Client: The target is an M15 family metallopeptidase from Sphingobacterium: MDKRLNFADKVSLERINKLHPILRNEVKELYLDINFALPKGIRLRISQGLRTISEQDALYAQGRTTKGKIVTQSIGGKSYHNYGLAFDFVLIYDLDGNGTFESVKWDENKYWMQVVNHFKKNGFKWGGDWRFKDSPHFEKTFGVTIQQALNRMKAGDVIYDNKTTYININKI

The starting minibinder is: QELSLAELFRIMLNRARDWLDAFKDRYSDDDDDDSDDDFDANAEDAAIYEAASEYYKRLLAILVALEDQQ

In silico complex, binder last:
Amino acid sequence: MDKRLNFADKVSLERINKLHPILRNEVKELYLDINFALPKGIRLRISQGLRTISEQDALYAQGRTTKGKIVTQSIGGKSYHNYGLAFDFVLIYDLDGNGTFESVKWDENKYWMQVVNHFKKNGFKWGGDWRFKDSPHFEKTFGVTIQQALNRMKAGDVIYDNKTTYININKI
Amino acid sequence: QELSLAELFRIMLNRARDWLDAFKDRYSDDDDDDSDDDFDANAEDAAIYEAASEYYKRLLAILVALEDQQ
Repeated sequence: MDKRLNFADKVSLERINKLHPILRNEVKELYLDINFALPKGIRLRISQGLRTISEQDALYAQGRTTKGKIVTQSIGGKSYHNYGLAFDFVLIYDLDGNGTFESVKWDENKYWMQVVNHFKKNGFKWGGDWRFKDSPHFEKTFGVTIQQALNRMKAGDVIYDNKTTYININKI
Repeated sequence: QELSLAELFRIMLNRARDWLDAFKDRYSDDDDDDSDDDFDANAEDAAIYEAASEYYKRLLAILVALEDQQ
């Protein structure tokens, strides 16, 4: 039994399992390692992972269906989240010691930076380094641009896994 | 069909995420412009991005609390 699983957040493991097949095993190992190393009372939550274009359109339509036209312009395909090549994280805290982790803290403190350094060391790009800072965001893209990813999706250059469509990423 | 509170916040969160990603995509210049001219995004654009980013963070904190109660 992997003892790291006793500290793992079920929601996070589910989101990791939906990432692109090329990435999910690596992210799971990195997640398990760093989450296990955090103090009791602090847990790593994968707050967003894959968001397919169809999921986005379906959720958007739920709040806007009326007698009028549904205003659902497809804006999907412009995020690495749409291809399972990005995820967001937060740190959640059990501040009162009651065993629930209901508090989020956004400061880039020691623990936040431990997570960041762990993923960056393994080739992930962190959104906190960007001009338009995105401090929860990580991505690993294997040299595929957003436009290339969109083109592959449209051309059917894809793989199917777990009832989900992912772009085909050929290692060179 | 009625939406749960968590579903409503998820919809709002997804919209905020999409806006943030689309905003950053406008400043992605790998294809046709290698200039740093996109740092010319004016102070208004930077302030709008920061406000949207803070809005996203607030939504996410609410959703985490709701997920923890399931």

Where does it sit?

Consultant: Its first helix lies along target R51, Q56, S79 and F132, and its second covers target V90, V104 and W106, ending near R45. All structures and binding effects here are computed estimates, untested by experiment.

Client: Binder D38, in a loop, has no stable target contact. Is D38S harmful or helpful?

Consultant: Neither, the predictions suggest. Serine makes no lasting contact either, and the parent sequence stays.

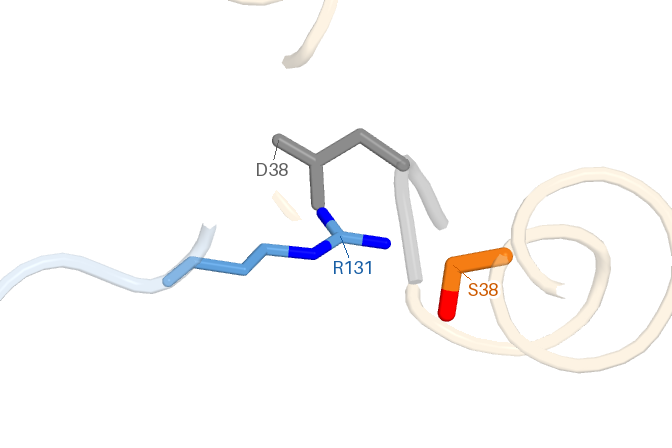
D38S near target R131, with old side chains gray, new ones orange and target residues blue. These views use one predicted model apiece and draw its polar contacts as dashes; a bond that most other predictions lack is treated as absent in the text.

Client: Binder I11 touches target L59, D18 bonds with target R51 and Q56, Y49 rests on target F132 and K133, and A41 is free. True or false: I11L/D18M/A41V/Y49S would cost binding.

Consultant: True, predicted binding falls. No reliable pose emerges, so blame cannot be assigned.

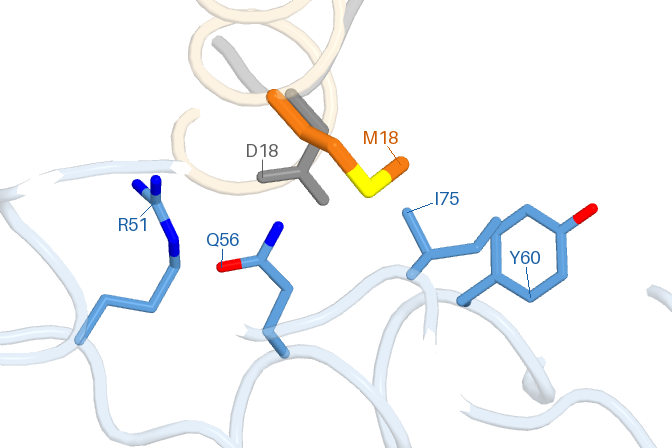
D18M with target R51 and Q56.

Client: Binder W19 has no steady partner, and D68 touches target F101. Does W19E/D68E leave affinity intact?

Consultant: Predicted affinity actually rises, making this the parent sequence. E19 stays free, while E68 forms a salt bridge with target R45, hydrogen-bonds to F101's backbone and touches E102. Its longer reach plausibly helps, though neither change is isolated.

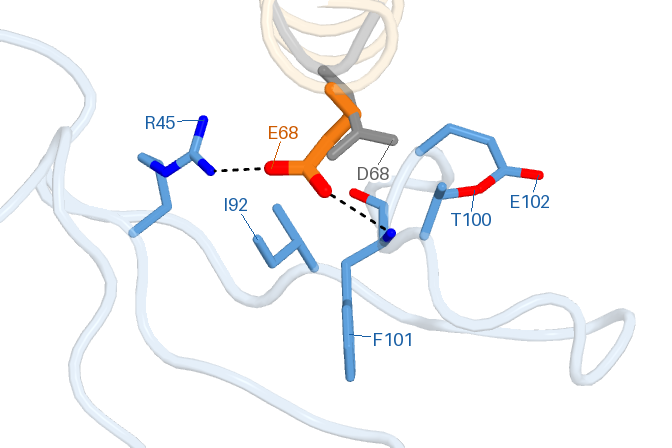
D68E with target R45, F101 and E102.

Client: Besides those Y49 and E68 contacts, binder R15 grazes target G63 and A61 meets target V104. Claim: R15Y/Y49L/A61Y/E68V binds about as well as the parent sequence.

Consultant: False; it is predicted to bind far worse, with no dependable pose. Valine cannot form E68's salt bridge and tyrosine may crowd position 61, but the cause is unresolved.

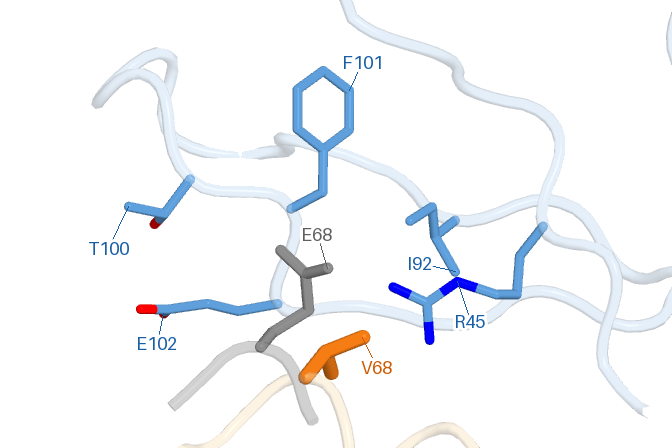
E68V with target R45 and F101.

Client: Binder L60 sits against target S47, V90 and W106, and E68 holds target R45 and F101. Is L60Q/E68D harmful or helpful?

Consultant: Harmful, in the models. Q60 loses target V90, and D68 keeps only the salt bridge. A polar group on a hydrophobic patch, a shorter acid, or both could be responsible.

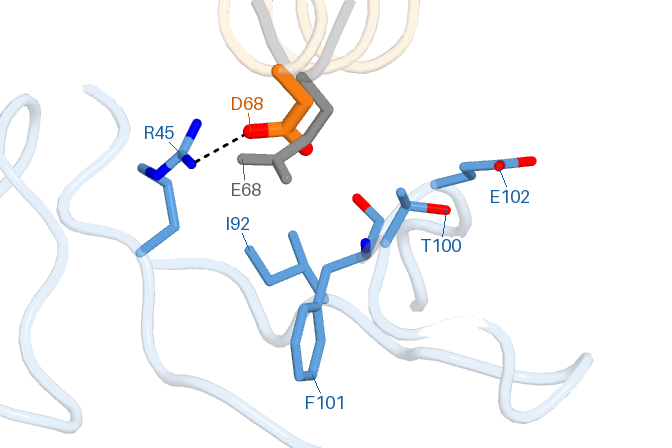
E68D with target R45, F101 and E102.

Client: Binder D31 has no regular partner. True or false: D31E would weaken binding.

Consultant: False; predicted binding holds. E31 reaches target R131 without evident benefit and is not kept.

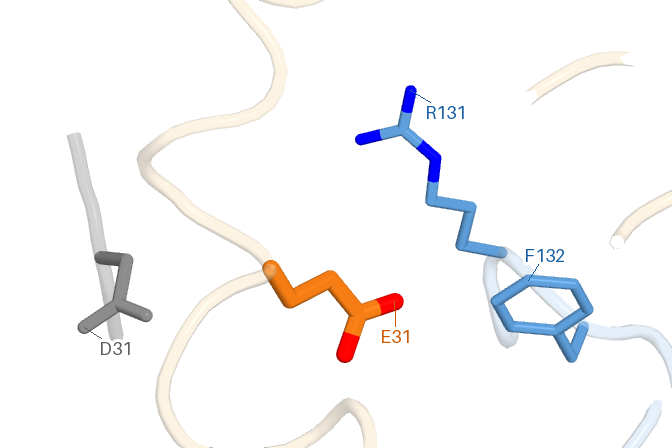
D31E with target R131 and F132.

Client: Binder N14 hydrogen-bonds to target Q48 and touches R51 and L59. Does N14G preserve affinity?

Consultant: Computed affinity increases, and the change is kept. Glycine only brushes target Q48 and R51, and binder D21 loses its salt bridge to R51. Less bulk may let the helix settle better.

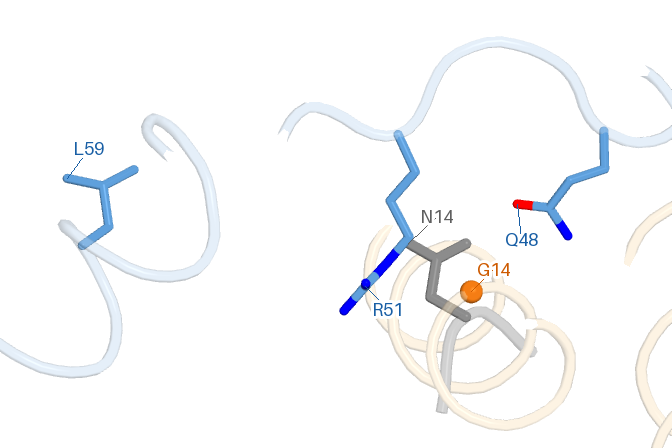
N14G with target Q48, R51 and L59.

Client: Binder D21 hydrogen-bonds to target S79, A65 grazes target E102, E67 pairs with target R15 and R45, and E68 shares R45. Claim: D21N/A65R/E67N/E68Q binds about like the parent sequence.

Consultant: False; modelled binding is far worse and the pose uncertain. Removing both acids near those arginines while adding a positive charge may be too much together.

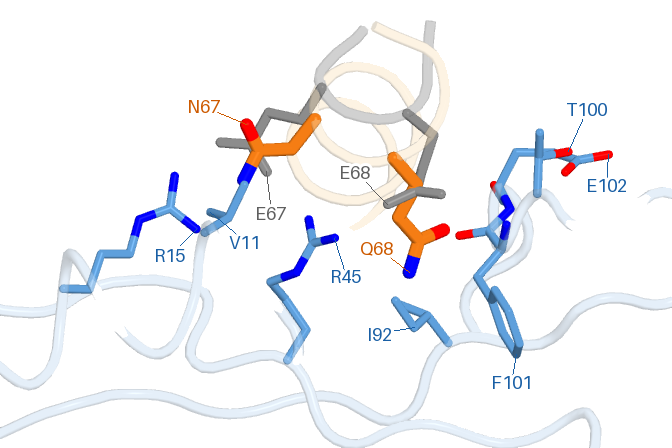
E67N and E68Q with target R15, R45 and F101.

Client: Binder I11 now lacks a steady contact. Is I11Q harmful or helpful?

Consultant: Helpful, by prediction, so it joins the parent sequence. Q11 has no firm partner in this model either, but binder R15 gains target L59 and binder E19 hydrogen-bonds to target T72. The benefit may be indirect.

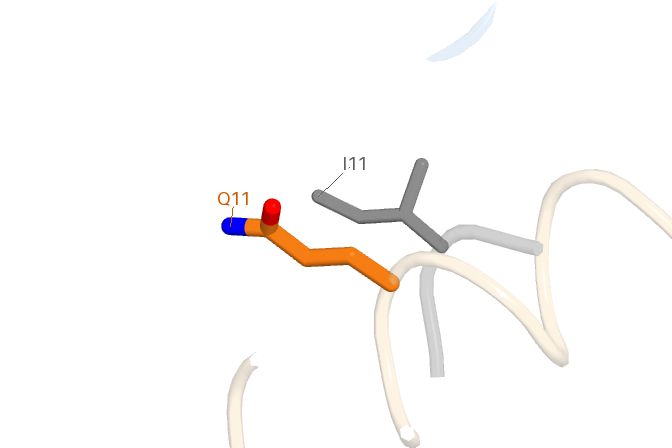
I11Q, with no target residue close enough to draw.

Client: Binder D30 is free, while E67 touches target V11 and bridges to R15 and R45. True or false: D30G/E67Q would cost binding.

Consultant: True, the predicted loss is large. Q67 retains just a hydrogen bond to target R45. Lost charge pairing could contribute, but glycine may also loosen the first helix.

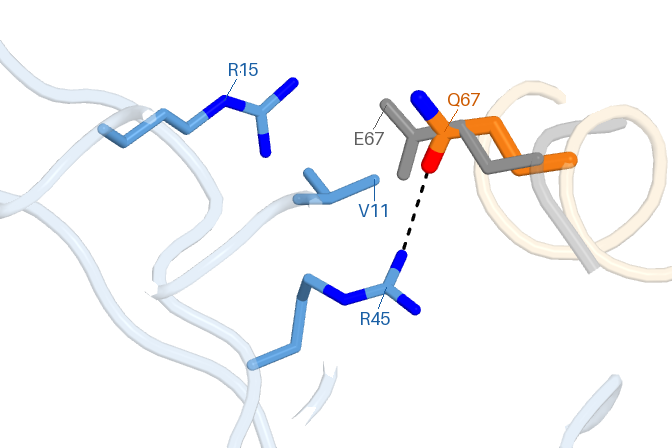
E67Q with target V11, R15 and R45.

Client: Binder D31 still has no partner. Does D31E leave this parent sequence's affinity intact?

Consultant: Yes, expected affinity is intact. E31 finds no stable contact, and D31 stays.

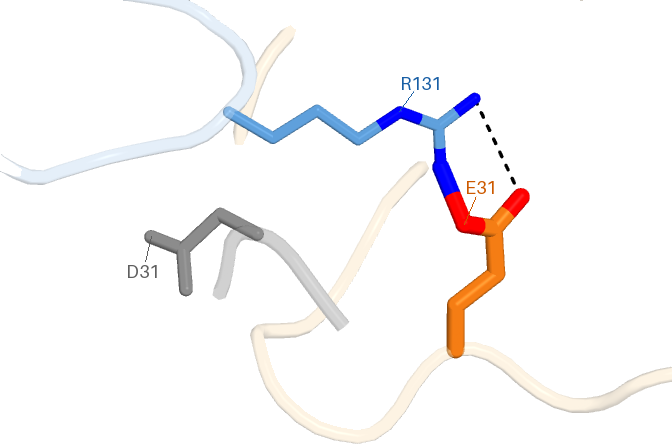
D31E near target R131.

Client: Binder R15 touches target L59 and V71, D18 meets target R51 and Q56, Y27 rests on target F132, and S28 is free. Claim: R15N/D18M/Y27L/S28E binds about like the parent sequence.

Consultant: False; it is predicted to bind better and becomes the parent sequence. N15 hydrogen-bonds to target Q56, T72 and V71's backbone. M18 gives up a salt bridge but lies against target R51, Q56 and S79. L27 keeps target F132, and E28 is free. A closer fit seems likely, with credit undivided.

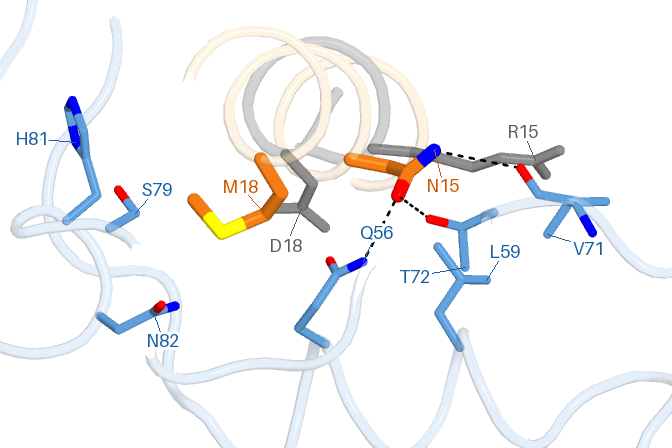
R15N and D18M with target Q56, V71, T72 and S79.

Client: Binder G14 skims target Q48 and R51, E19 bonds to target T72, Q73 and S74, and K57 and L60 share target W106. Is G14S/E19M/K57R/L60A harmful or helpful?

Consultant: Neither, as modelled, and it is not adopted. S14 hydrogen-bonds to target Q48 and R51, M19 loses the glutamate's bonds, and R57 and A60 touch only W106. Gains may offset losses.

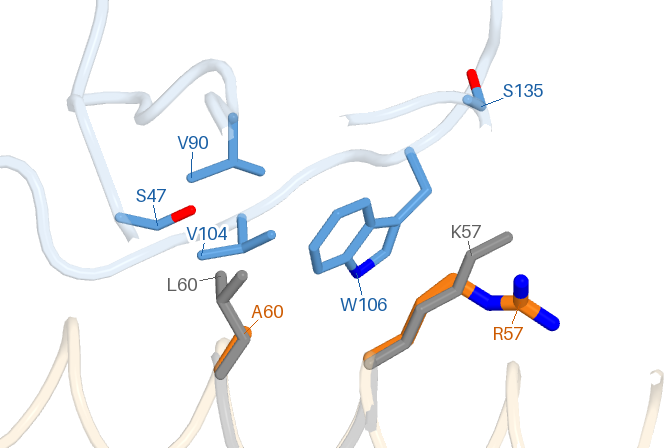
K57R and L60A with target S47, V90 and W106.

Client: Binder E67 still pairs with target R15 and R45. True or false: E67N alone would reduce binding.

Consultant: False; predicted binding is retained, although N67 has no stable contact. E67 stays, but its salt bridges look dispensable here, which cautions against blaming them for earlier losses.

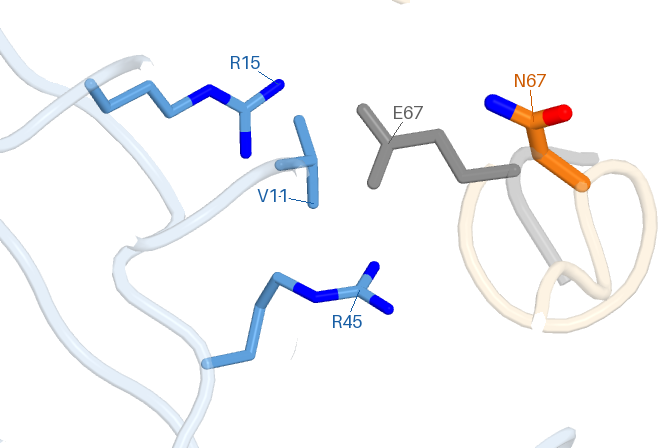
E67N with target R15 and R45.

Client: Binder Y49 lies on target F132 and K133, hydrogen-bonding to K133's backbone. Does Y49F preserve affinity?

Consultant: Yes, computed affinity holds, and the parent sequence stands. F49 keeps the packing without the bond, suggesting the hydroxyl adds little.

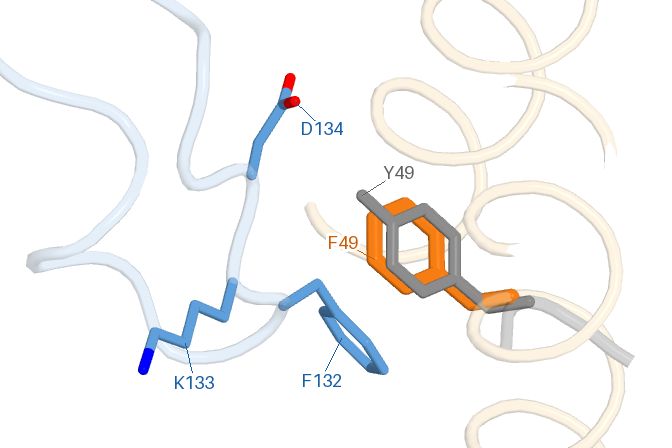
Y49F with target F132 and K133.

Client: Binder E2 is free, and D31 now forms a salt bridge with target R131. Claim: E2H/D31E and the parent sequence bind about equally.

Consultant: True, according to the models. Neither new residue holds the target, so that bridge seems optional. Neither change is kept.

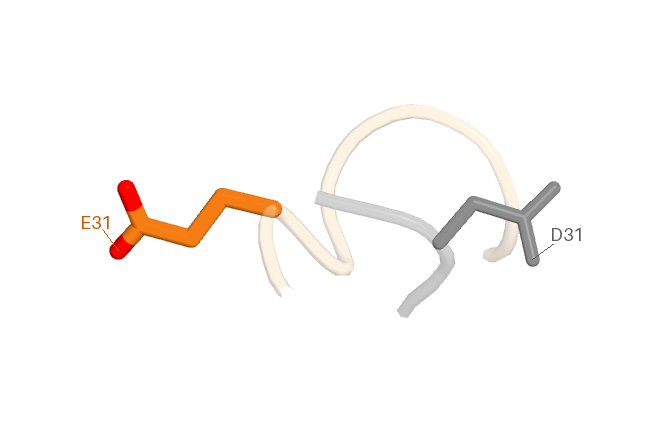
D31E, with no target residue within drawing range.

Client: Binder K57 leans on target W106. Is K57R harmful or helpful?

Consultant: Neither is predicted, and K57 remains. Arginine touches the same ring, probably because both long side chains can lie along it.

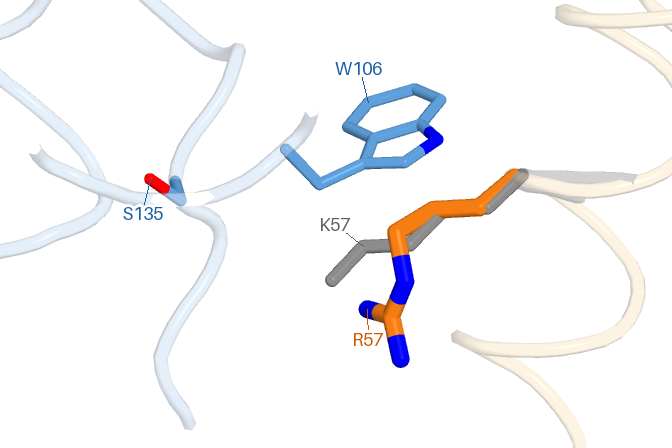
K57R with target W106 and S135.

Client: Which design is best overall?

Consultant: The one carrying I11Q/N14G/R15N/D18M/W19E/Y27L/S28E/D68E, predicted to bind far better than the start: QELSLAELFRQMLGNARMELDAFKDRLEDDDDDDSDDDFDANAEDAAIYEAASEYYKRLLAILVALEEQQ

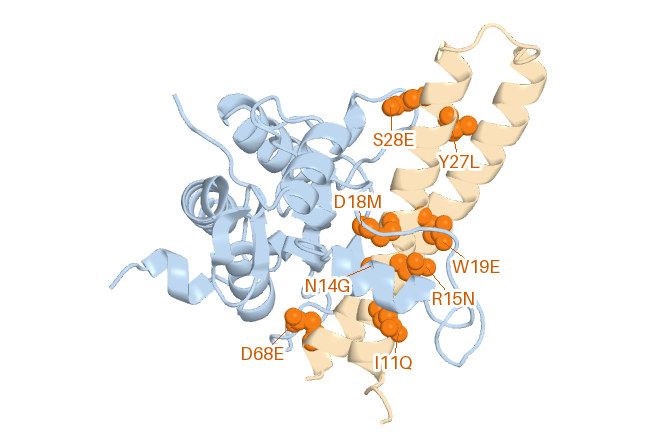
The final complex, with the target pale blue, the binder pale orange and changed side chains as orange spheres.

Client: What does this target want from a binder?

Consultant: On the binder's first helix, the predictions favor glutamine at 11 and a very small residue at 14. Asparagine at 15 and glutamate at 19 hydrogen-bond around target T72, with methionine at 18 against target R51, though these arrive in combinations. Binder R17 and K24 pair with target D134, but neither is varied.

On the second helix, they favor an aromatic ring at 49 against target F132, nonpolar residues at 60, 61 and 64 over target V90, V104 and W106, and glutamate at 68 reaching target R45 and F101. Binder 57 accepts lysine or arginine, and the tested changes at 31 and 38 matter little.

Avoid stripping both acids from 67 and 68, and be wary of glutamine at 60, tyrosine at 61, glycine at 30 or a nonaromatic 49. Each appears only in mutants with several changes and weaker predicted binding, so its individual cost is unknown.